# Fitting an antibody to the ribonuclease P protein

How does a binder cover a surface where oily side chains, charged groups and exposed backbone lie side by side? That is the problem at this site on the ribonuclease P protein component from Geobacteraceae, where any polar group that loses its water needs a new partner. All structures here are modeled, so read every effect on binding as a prediction, not a measurement.

Target sequence: MTSSNFPKAERLLRRPEFLQFNEGASKLHTQYFLVLLKPNEGTGTRVGFTVSKKVGNAVVRNSIKRRLREFYRQNKSLFISADINIVAKKGADVLDFHQISTELAAAFGRLRKKYA

Starting antibody Fv: VH: EVQLQESGPSLVKPSQTLSLTCSVTGDSVVLQAWSWIRKFPGNKLEYMGYIGFKNVLRYHPSLKSRISITRDTSKNQYYLQLNSVTTEDTATYYCARNTFDYWGQGTSVTVSS VL: DIVLTQSPATLSVTPGDSVSLSCRASQSVDEFFHWYQQKSHESPRLLIKYANVLESGIPSRFSGSGSGTDFTLSINSVETEDFGMYFCQQHNRGSITFGGGTKLEIK

Folding the sequences together gives this model.
């Protein structure tokens, strides 16, 4: 069961919810991540994580997803009330939680400034 | 900490437009979704509508013809405009963040001649 | 529209009693269901989100249960500050509605 601090209502879970980002998504690139955003119909923030097979094996990919979920849990105030997909790029497997947090926090700072 | 505060007239005459302001501190009026809710005499709560990221709007179907929700990024405020009010619009009006975890104090509005 | 029916309309209790408040939805809302408290002269306060998740800062004597159409808010050992109105709310499938409320009052 997922933590009470990341309920199912705040998650993107199904394939159509991830496929929506293929068209019309706002994008922001960082060194190791791509942050994709689309407006949603008043459900608040929903976040999903995509880790390509190019990043590593299943153990590595699941480890990255765990660190990304923890980043969300600790930094909900940085997020925008939208559907958000955080895509890990090749090389993201070398980052620890602090490095992930620093890079993504800066990314959300840039997004917040862009749309302010 | 997120804070919301409603402001506007406490008395509005029938057929006029009710205009309310919600001032937000501690969060972005543009980057989050923000709602208006009212409580009628008798403690009935009604969700009126919201404004969200990239100006996505939702209005309660019964209000759709006379409600408008807008915002001003520079002041970090959002607004309710309700046209052609009647005495049935007498209520306490609240602004709230879309997740309903932060609410304003409420402002009492009476519609009367 | 999804109608939320709260019962009872009024519940009179003595401090220290344990109580349950009911909310029934006219169709399934899954877990997209929340409970609020509103004391006299105050704004509503979120108590329970997603049916059973206690909001930060809310006393552990409050708990929520249920899914789908039938939901319950429980208060173990009611305290004097707990008297007031309780509202349920759903936000499933693009719809947002509130229940009619239960008044918890001193016996």
């Amino acid at each position: 069961m997922t933590s009470s601090n990341f309920p199912k209502a705040e998650r993107l879970l199904r394939r159509p919810e991830f496929l929506q980002f293929n068209e019309g998504a706002s994008k922001l690139h960082t060194q190791y991540f791509l942050v994709l955003l689309k407006p949603n119909e008043g459900t608040g923030t929903r976040v999903g994580f995509t880790v390509s097979k190019k990043v590593g094996n299943a153990v590595v990919r699941n480890s990255i997803k765990r660190r990304l979920r923890e980043f969300y849990r600790q930094n909900k105030s940085l997020f925008i009330s939208a559907d958000i997909n955080i895509v890990a790029k090749k090389g993201a497997d070398v980052l620890d939680f602090h490095q992930i947090s620093t890079e993504l926090a800066a990314a959300f700072g840039r997004l917040r400034k862009k749309y302010a | 900490e997120v804070q919301l505060q409603e402001s506007g007239p406490s008395l509005v005459k029938p057929s006029q437009t009710l205009s309310l302001t919600c001032s937000v501190t501690g969060d972005s009026v543009v980057l989050q979704a923000w709602s208006w809710i009212r409580k009628f005499p008798g403690n009935k709560l009604e969700y009126m509508g919201y404004i969200g990221f990239k100006n996505v709007l939702r209005y309660h179907p019964s209000l759709k013809s006379r409600i408008s929700i807008t915002r001003d990024t520079s002041k970090n405020q959002y607004y309710l405009q309700l046209n052609s009010v009647t005495t049935e619009d007498t209520a306490t009006y609240y602004c709230a963040r879309n997740t309903f975890d932060y609410w304003g104090q409420g402002t009492s509005v009476t519609v009367s001649s | 529209d999804i109608v939320l029916t709260q019962s009872p309309a009024t519940l009179s209790v003595t401090p220290g009693d344990s109580v349950s408040l009911s909310c029934r939805a006219s169709q399934s809302v899954d877990e997209f269901f929340h409970w609020y408290q509103q004391k006299s002269h105050e704004s509503p306060r979120l108590l329970i989100k997603y049916a059973n998740v206690l909001e930060s800062g809310i006393p552990s004597r409050f708990s929520g249960s249920g899914s789908g159409t039938d939901f319950t808010l429980s208060i173990n050992s009611v305290e004097t500050e707990d008297f007031g109105m309780y509202f349920c709310q759903q936000h499933n499938r693009g719809s947002i509605t509130f229940g009619g409320g239960t008044k918890l009052e001193i016996k």

Binder residues are labeled heavy or light and numbered sequentially along each chain. Each variant is made from, and compared with, the best design so far.

## Heavy CDR-H2 and CDR-H3

Q: What happens when heavy F53I, K54R and V56A are combined with light E31R?

A: The calculation strongly disfavors the variant. Originally, heavy F53 lies against target L37, P39, I80, A82 and Y115, heavy K54 hydrogen-bonds to target S26, heavy V56 grazes the target's P39 loop, and light E31 meets target K8. The variant has no reliable modeled placement, so contacts cannot identify the cause.

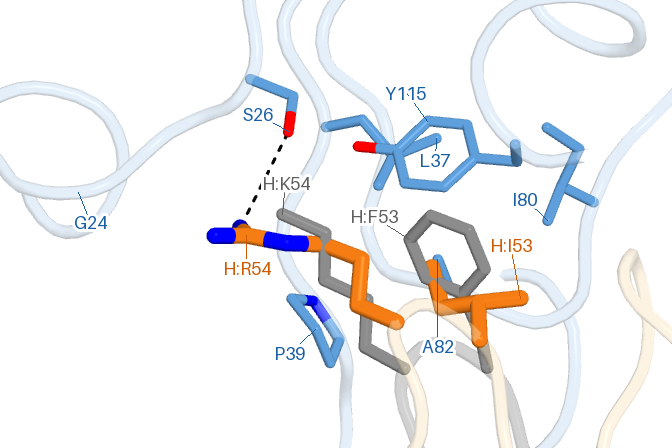
Heavy F53I and K54R near target S26, P39 and Y115, with old side chains gray, new ones orange and target residues blue. Dashes in these pictures mark polar contacts in a single prediction; the text goes by what most predictions agree on, which may be fewer bonds.

Q: How does heavy N98K, in CDR-H3, fare?

A: It is disfavored. Asparagine only brushes target G42 and T43, while lysine hydrogen-bonds to the G42 backbone. Accommodating a longer, charged side chain may cost more than that bond returns.

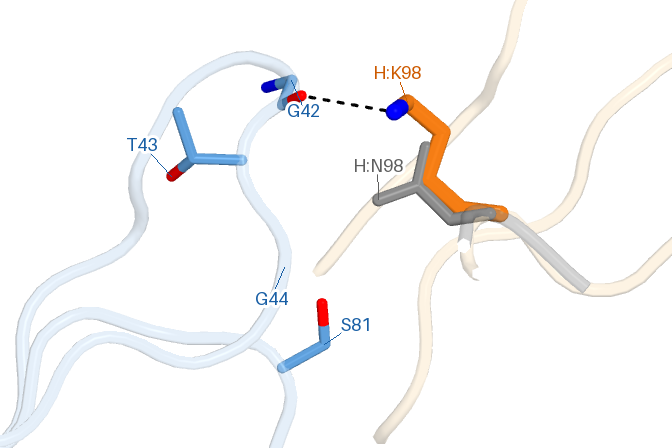
Heavy N98K beside target G42 and T43.

Q: What about heavy K54R alone?

A: The calculation is indifferent, and lysine stays. Arginine keeps the bond to target S26 and the packing against P39 and Y115, suggesting that either long, positive side chain serves.

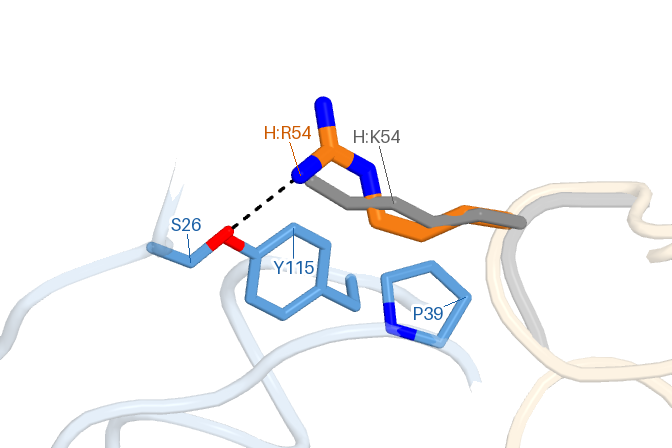
Heavy K54R with target S26, P39 and Y115.

Q: What do heavy S28T, Y50R, K54S and R58S do together?

A: They are disfavored. Heavy R50 bonds to the backbone of target E41 as well as G42, and heavy T28 remains peripheral. However, heavy S54 loses target S26 and Y115, and heavy S58 loses target E41. The serines may be too short, though neither is tested alone.

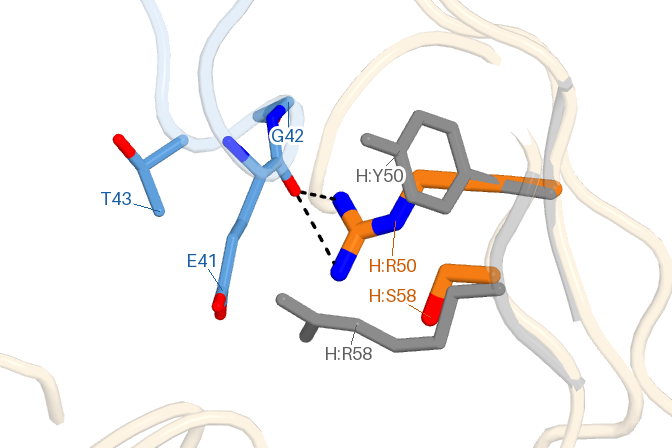
Heavy Y50R and R58S near target E41 and G42, with the old binder laid onto the new pose.

## The hydrophobic patch around target I80

Q: What follows from heavy L31F in CDR-H1?

A: The prediction hardly moves, so leucine stays. Both residues rest against target I80, R112 and Y115 and share a backbone hydrogen bond with S81. The ring also reaches target A116, without evident benefit.

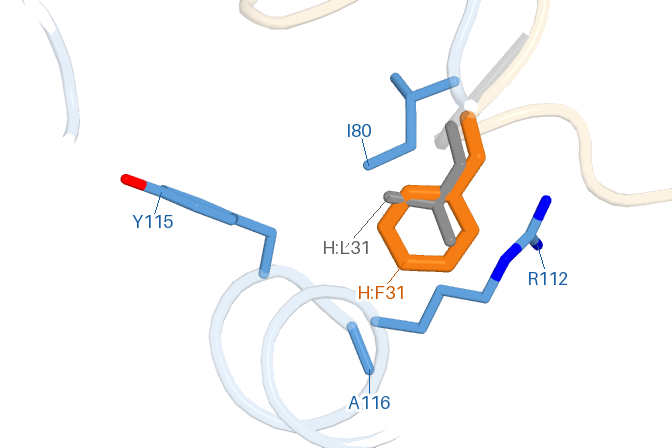
Heavy L31F among target I80, R112, Y115 and A116.

Q: And heavy F53I by itself?

A: The calculation disfavors it. Isoleucine keeps target P39, I80 and A82 but loses L37 and Y115, probably because it covers less surface than a flat ring. Light R93 also ends up near the similarly charged target R46.

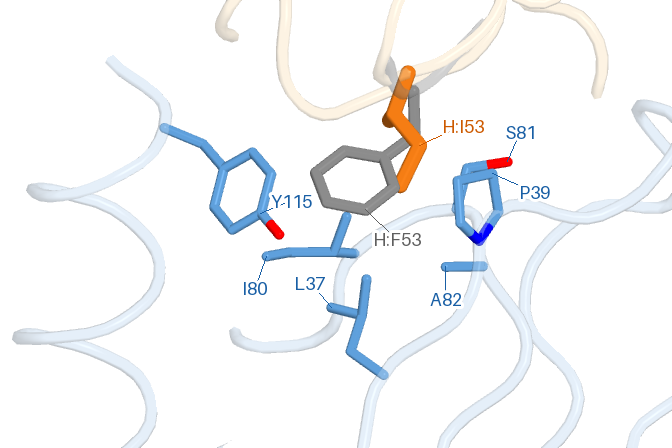
Heavy F53I facing target L37, P39, I80 and Y115.

## The target's N-terminus and E41 loop

Q: How does the calculation treat light V53Y in CDR-L2?

A: It is favored and carried forward. Valine touches target S4, whereas tyrosine lies against P7, and aromatic rings often pair well with proline. Other gains may contribute: light Y50 packs against target E10, and heavy Y50 bonds to the target N40 backbone.

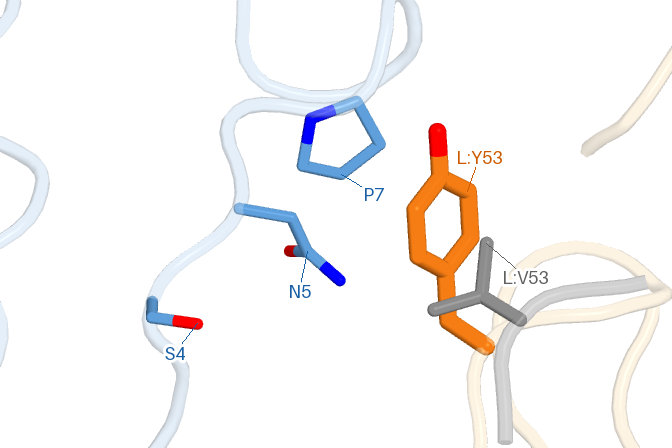
Light V53Y beside target S4, N5 and P7.

Q: What does heavy Y50H do in CDR-H2?

A: It is strongly favored and joins the best design so far. Tyrosine bonds to the backbone of target N40 and E41; histidine bonds to that of E41 and G42 and rests on T43. The smaller polar ring may let this loop settle closer, since heavy A33 now meets target T43 and heavy V56 meets target E41.

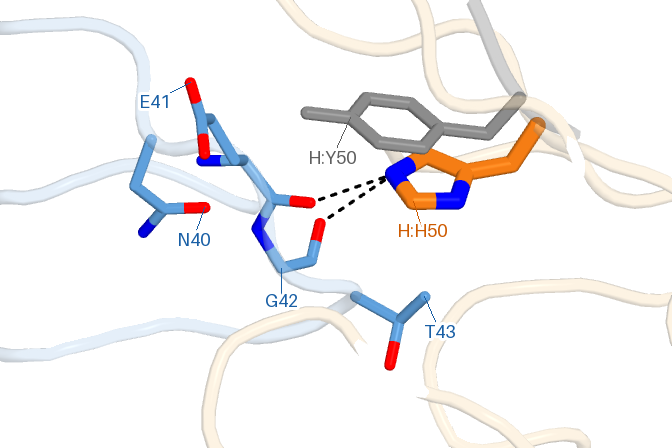
Heavy Y50H along target N40 to T43.

Q: Suppose heavy D27Q, A33S and H50L accompany light Y53V?

A: This set is strongly disfavored. Heavy Q27 loses the salt bridge to target R112, heavy S33 leaves target T43, and the heavy L50 side chain cannot hydrogen-bond. Light V53 keeps target S4 but gives up N5 and P7. Any of these losses could matter.

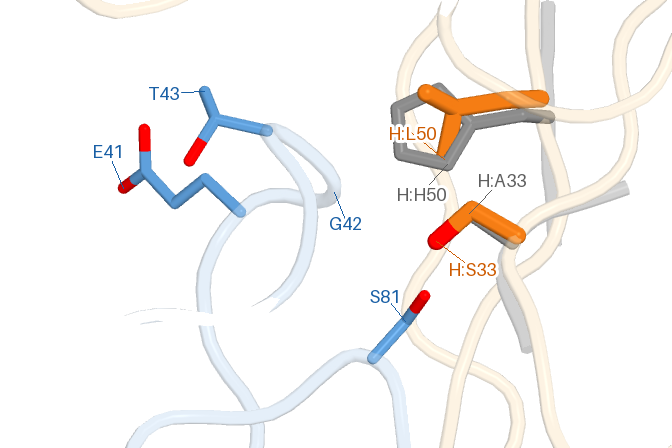
Heavy H50L and A33S near target E41, G42, T43 and S81.

Q: What is the effect of light F32N in CDR-L1?

A: It comes out about even and is not kept. Contact with target A9 fades while light H91 gains contact with target G42, which may compensate.

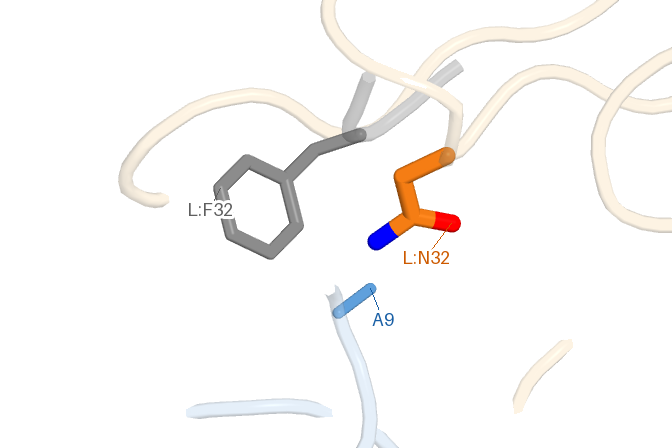
Light F32N next to target A9.

## Around target T43 and S81

Q: How does heavy N98F compare?

A: The calculation strongly disfavors it. Asparagine skims target T43 and S81, whereas phenylalanine presses on G42 and G44. Heavy A33, H50 and T99 all lose contacts with target T43, suggesting that the bulky ring displaces the loop.

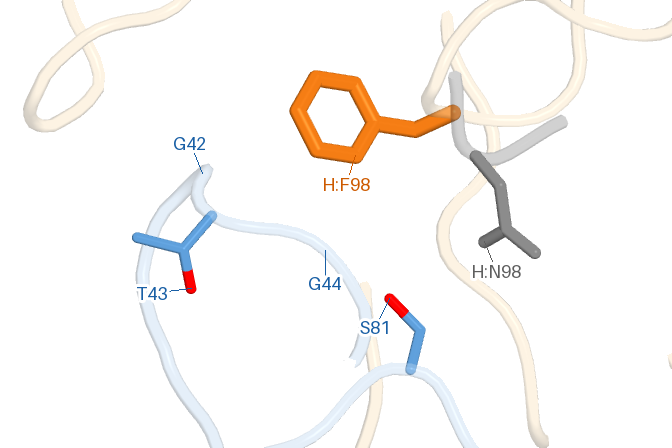
Heavy N98F with target G42, T43, G44 and S81.

Q: What about heavy A33T in CDR-H1?

A: The result is essentially unchanged, and alanine stays. Threonine preserves contact with target T43 and adds a hydrogen bond to S81, which may only repay the cost of taking its hydroxyl out of water.

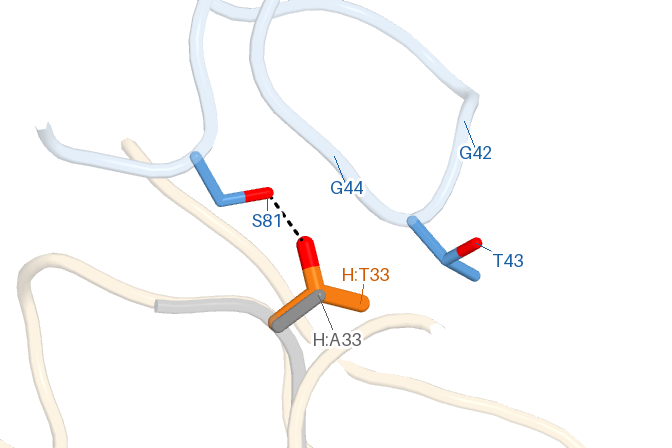
Heavy A33T near target T43 and S81.

Q: What happens with heavy L31E?

A: It is strongly disfavored. Leucine sits against target I80, R112 and Y115, but with glutamate the complex cannot be modeled with confidence. A charge probably suits this largely oily spot poorly, even with an arginine nearby.

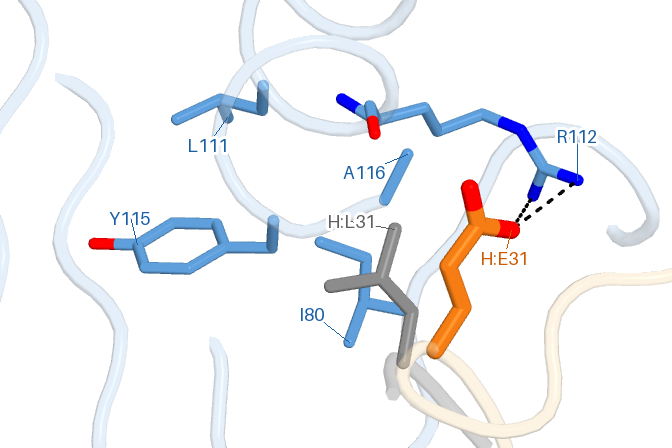
Heavy L31E with target I80, R112 and Y115.

## Backbone contacts of the heavy loops

Q: How do heavy Q32H, H50Y, R58K and D101E fare together?

A: The calculation strongly disfavors them. Heavy H32 loses the bonds to the target F79 and S81 backbone, heavy Y50 loses the bond to target G42, and heavy K58 loses the salt bridge to target E41. Heavy position 101 has no lasting contact either way. Undoing heavy Y50H likely contributes, given its earlier effect alone.

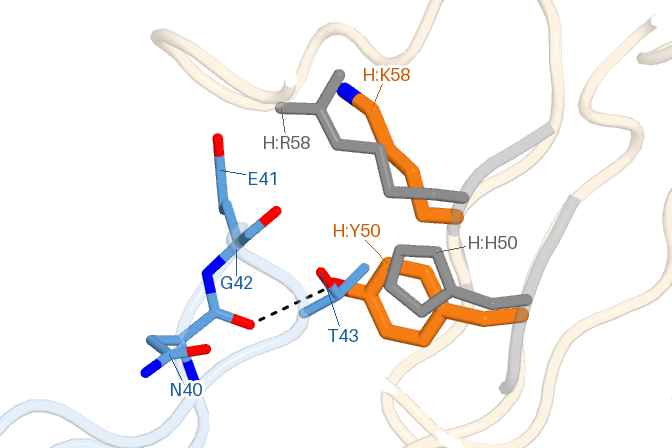
Heavy H50Y and R58K along target N40 to T43.

Q: Where does heavy H50N land?

A: It is disfavored. Asparagine loses histidine's bonds and only grazes target E41, G42 and T43, so polarity without enough reach seems insufficient. Heavy R58 also trades its salt bridge with target E41 for a backbone bond, and light E31 loses target K8 and A9.

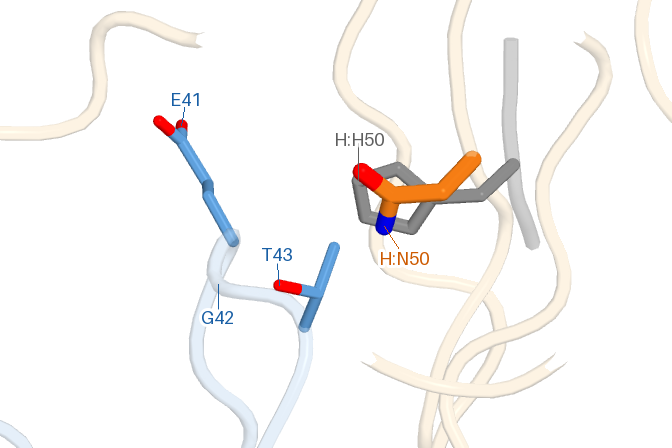
Heavy H50N beside target E41, G42 and T43.

Q: What comes of heavy L31I and A33T with light F32H and Y50I?

A: The variant is disfavored. The mutated positions keep their partners, and heavy T33 adds a bond to target S81, so their own contacts do not explain it. The cause may be indirect, as heavy Q32 loses its bond to target F79 and heavy H50 its bond to target G42.

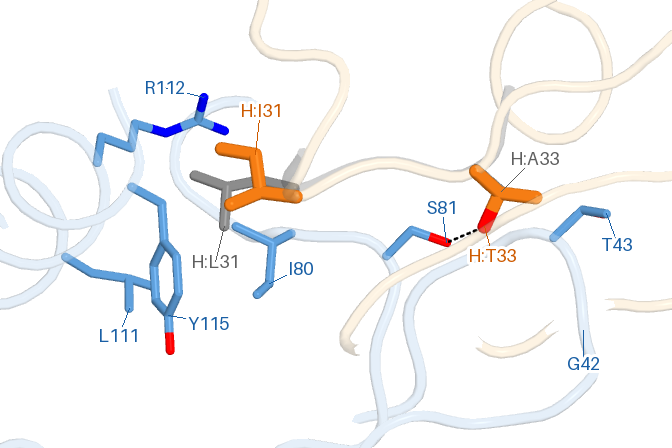
Heavy L31I and A33T near target T43, I80, S81 and Y115.

Q: What do heavy V30T, Q32R, A33T and R58K do together?

A: The calculation favors them, and all are kept. Heavy position 30 goes from packing against target Y115 to bonding with its backbone and touching A116. Heavy R32 bonds to the backbone of target S77 and F79 instead of F79 and S81, heavy T33 stays on target T43, and heavy F53 and K54 regain target L37 and S26, respectively.

These gains apparently outweigh placing heavy R32 near the positive target R112 and losing the salt bridges of heavy D27 and R58. No single mutation can take the credit.

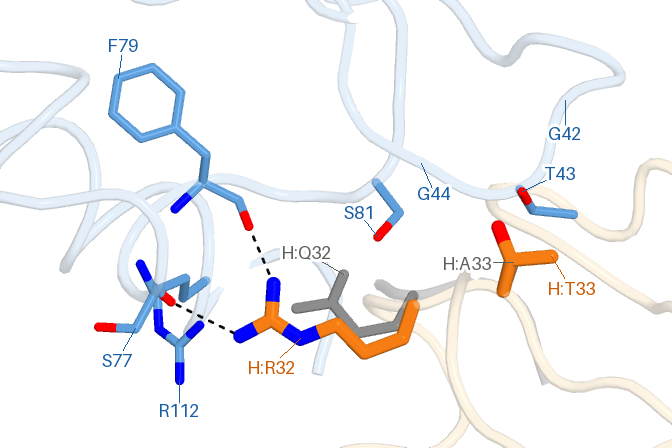
Heavy Q32R and A33T among target T43, S77, F79 and R112.

## What the target wants

That variant is the best overall and is strongly favored over the start. It carries light V53Y and heavy V30T, Q32R, A33T, Y50H and R58K.

Final design: VH: EVQLQESGPSLVKPSQTLSLTCSVTGDSVTLRTWSWIRKFPGNKLEYMGHIGFKNVLKYHPSLKSRISITRDTSKNQYYLQLNSVTTEDTATYYCARNTFDYWGQGTSVTVSS VL: DIVLTQSPATLSVTPGDSVSLSCRASQSVDEFFHWYQQKSHESPRLLIKYANYLESGIPSRFSGSGSGTDFTLSINSVETEDFGMYFCQQHNRGSITFGGGTKLEIK

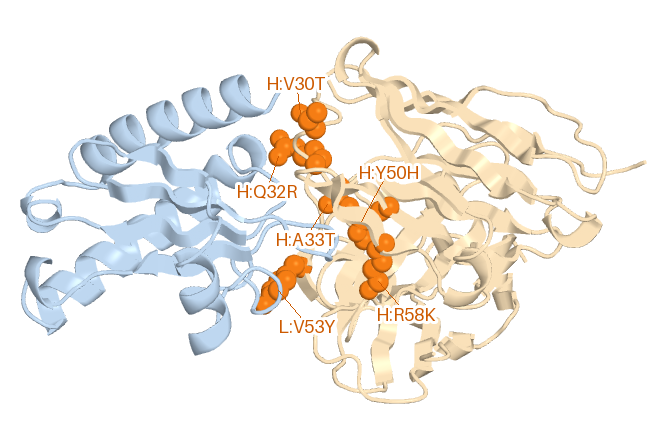
The whole final complex, with the target pale blue, the binder pale orange and side chains that differ from the start as orange spheres.

The predictions favor hydrophobic cover for target I80 and Y115, with phenylalanine at heavy 53 and leucine or phenylalanine at heavy 31. Beside them, lysine or arginine at heavy 54 reaches target S26. The target's N-terminal stretch is better served by tyrosine than valine at light 53, while the ring at light 32 appears dispensable.

For the target's exposed backbone, the predictions favor well-placed hydrogen-bonding groups, above all histidine at heavy 50 against target E41 and G42. Heavy T30 and R32 fit this pattern, though they are supported only as part of a combination.

The calculation argues against a negative charge at heavy 31, trading the heavy 53 ring for isoleucine, and bulky residues at heavy 98, where new contacts may come at the expense of the surrounding fit.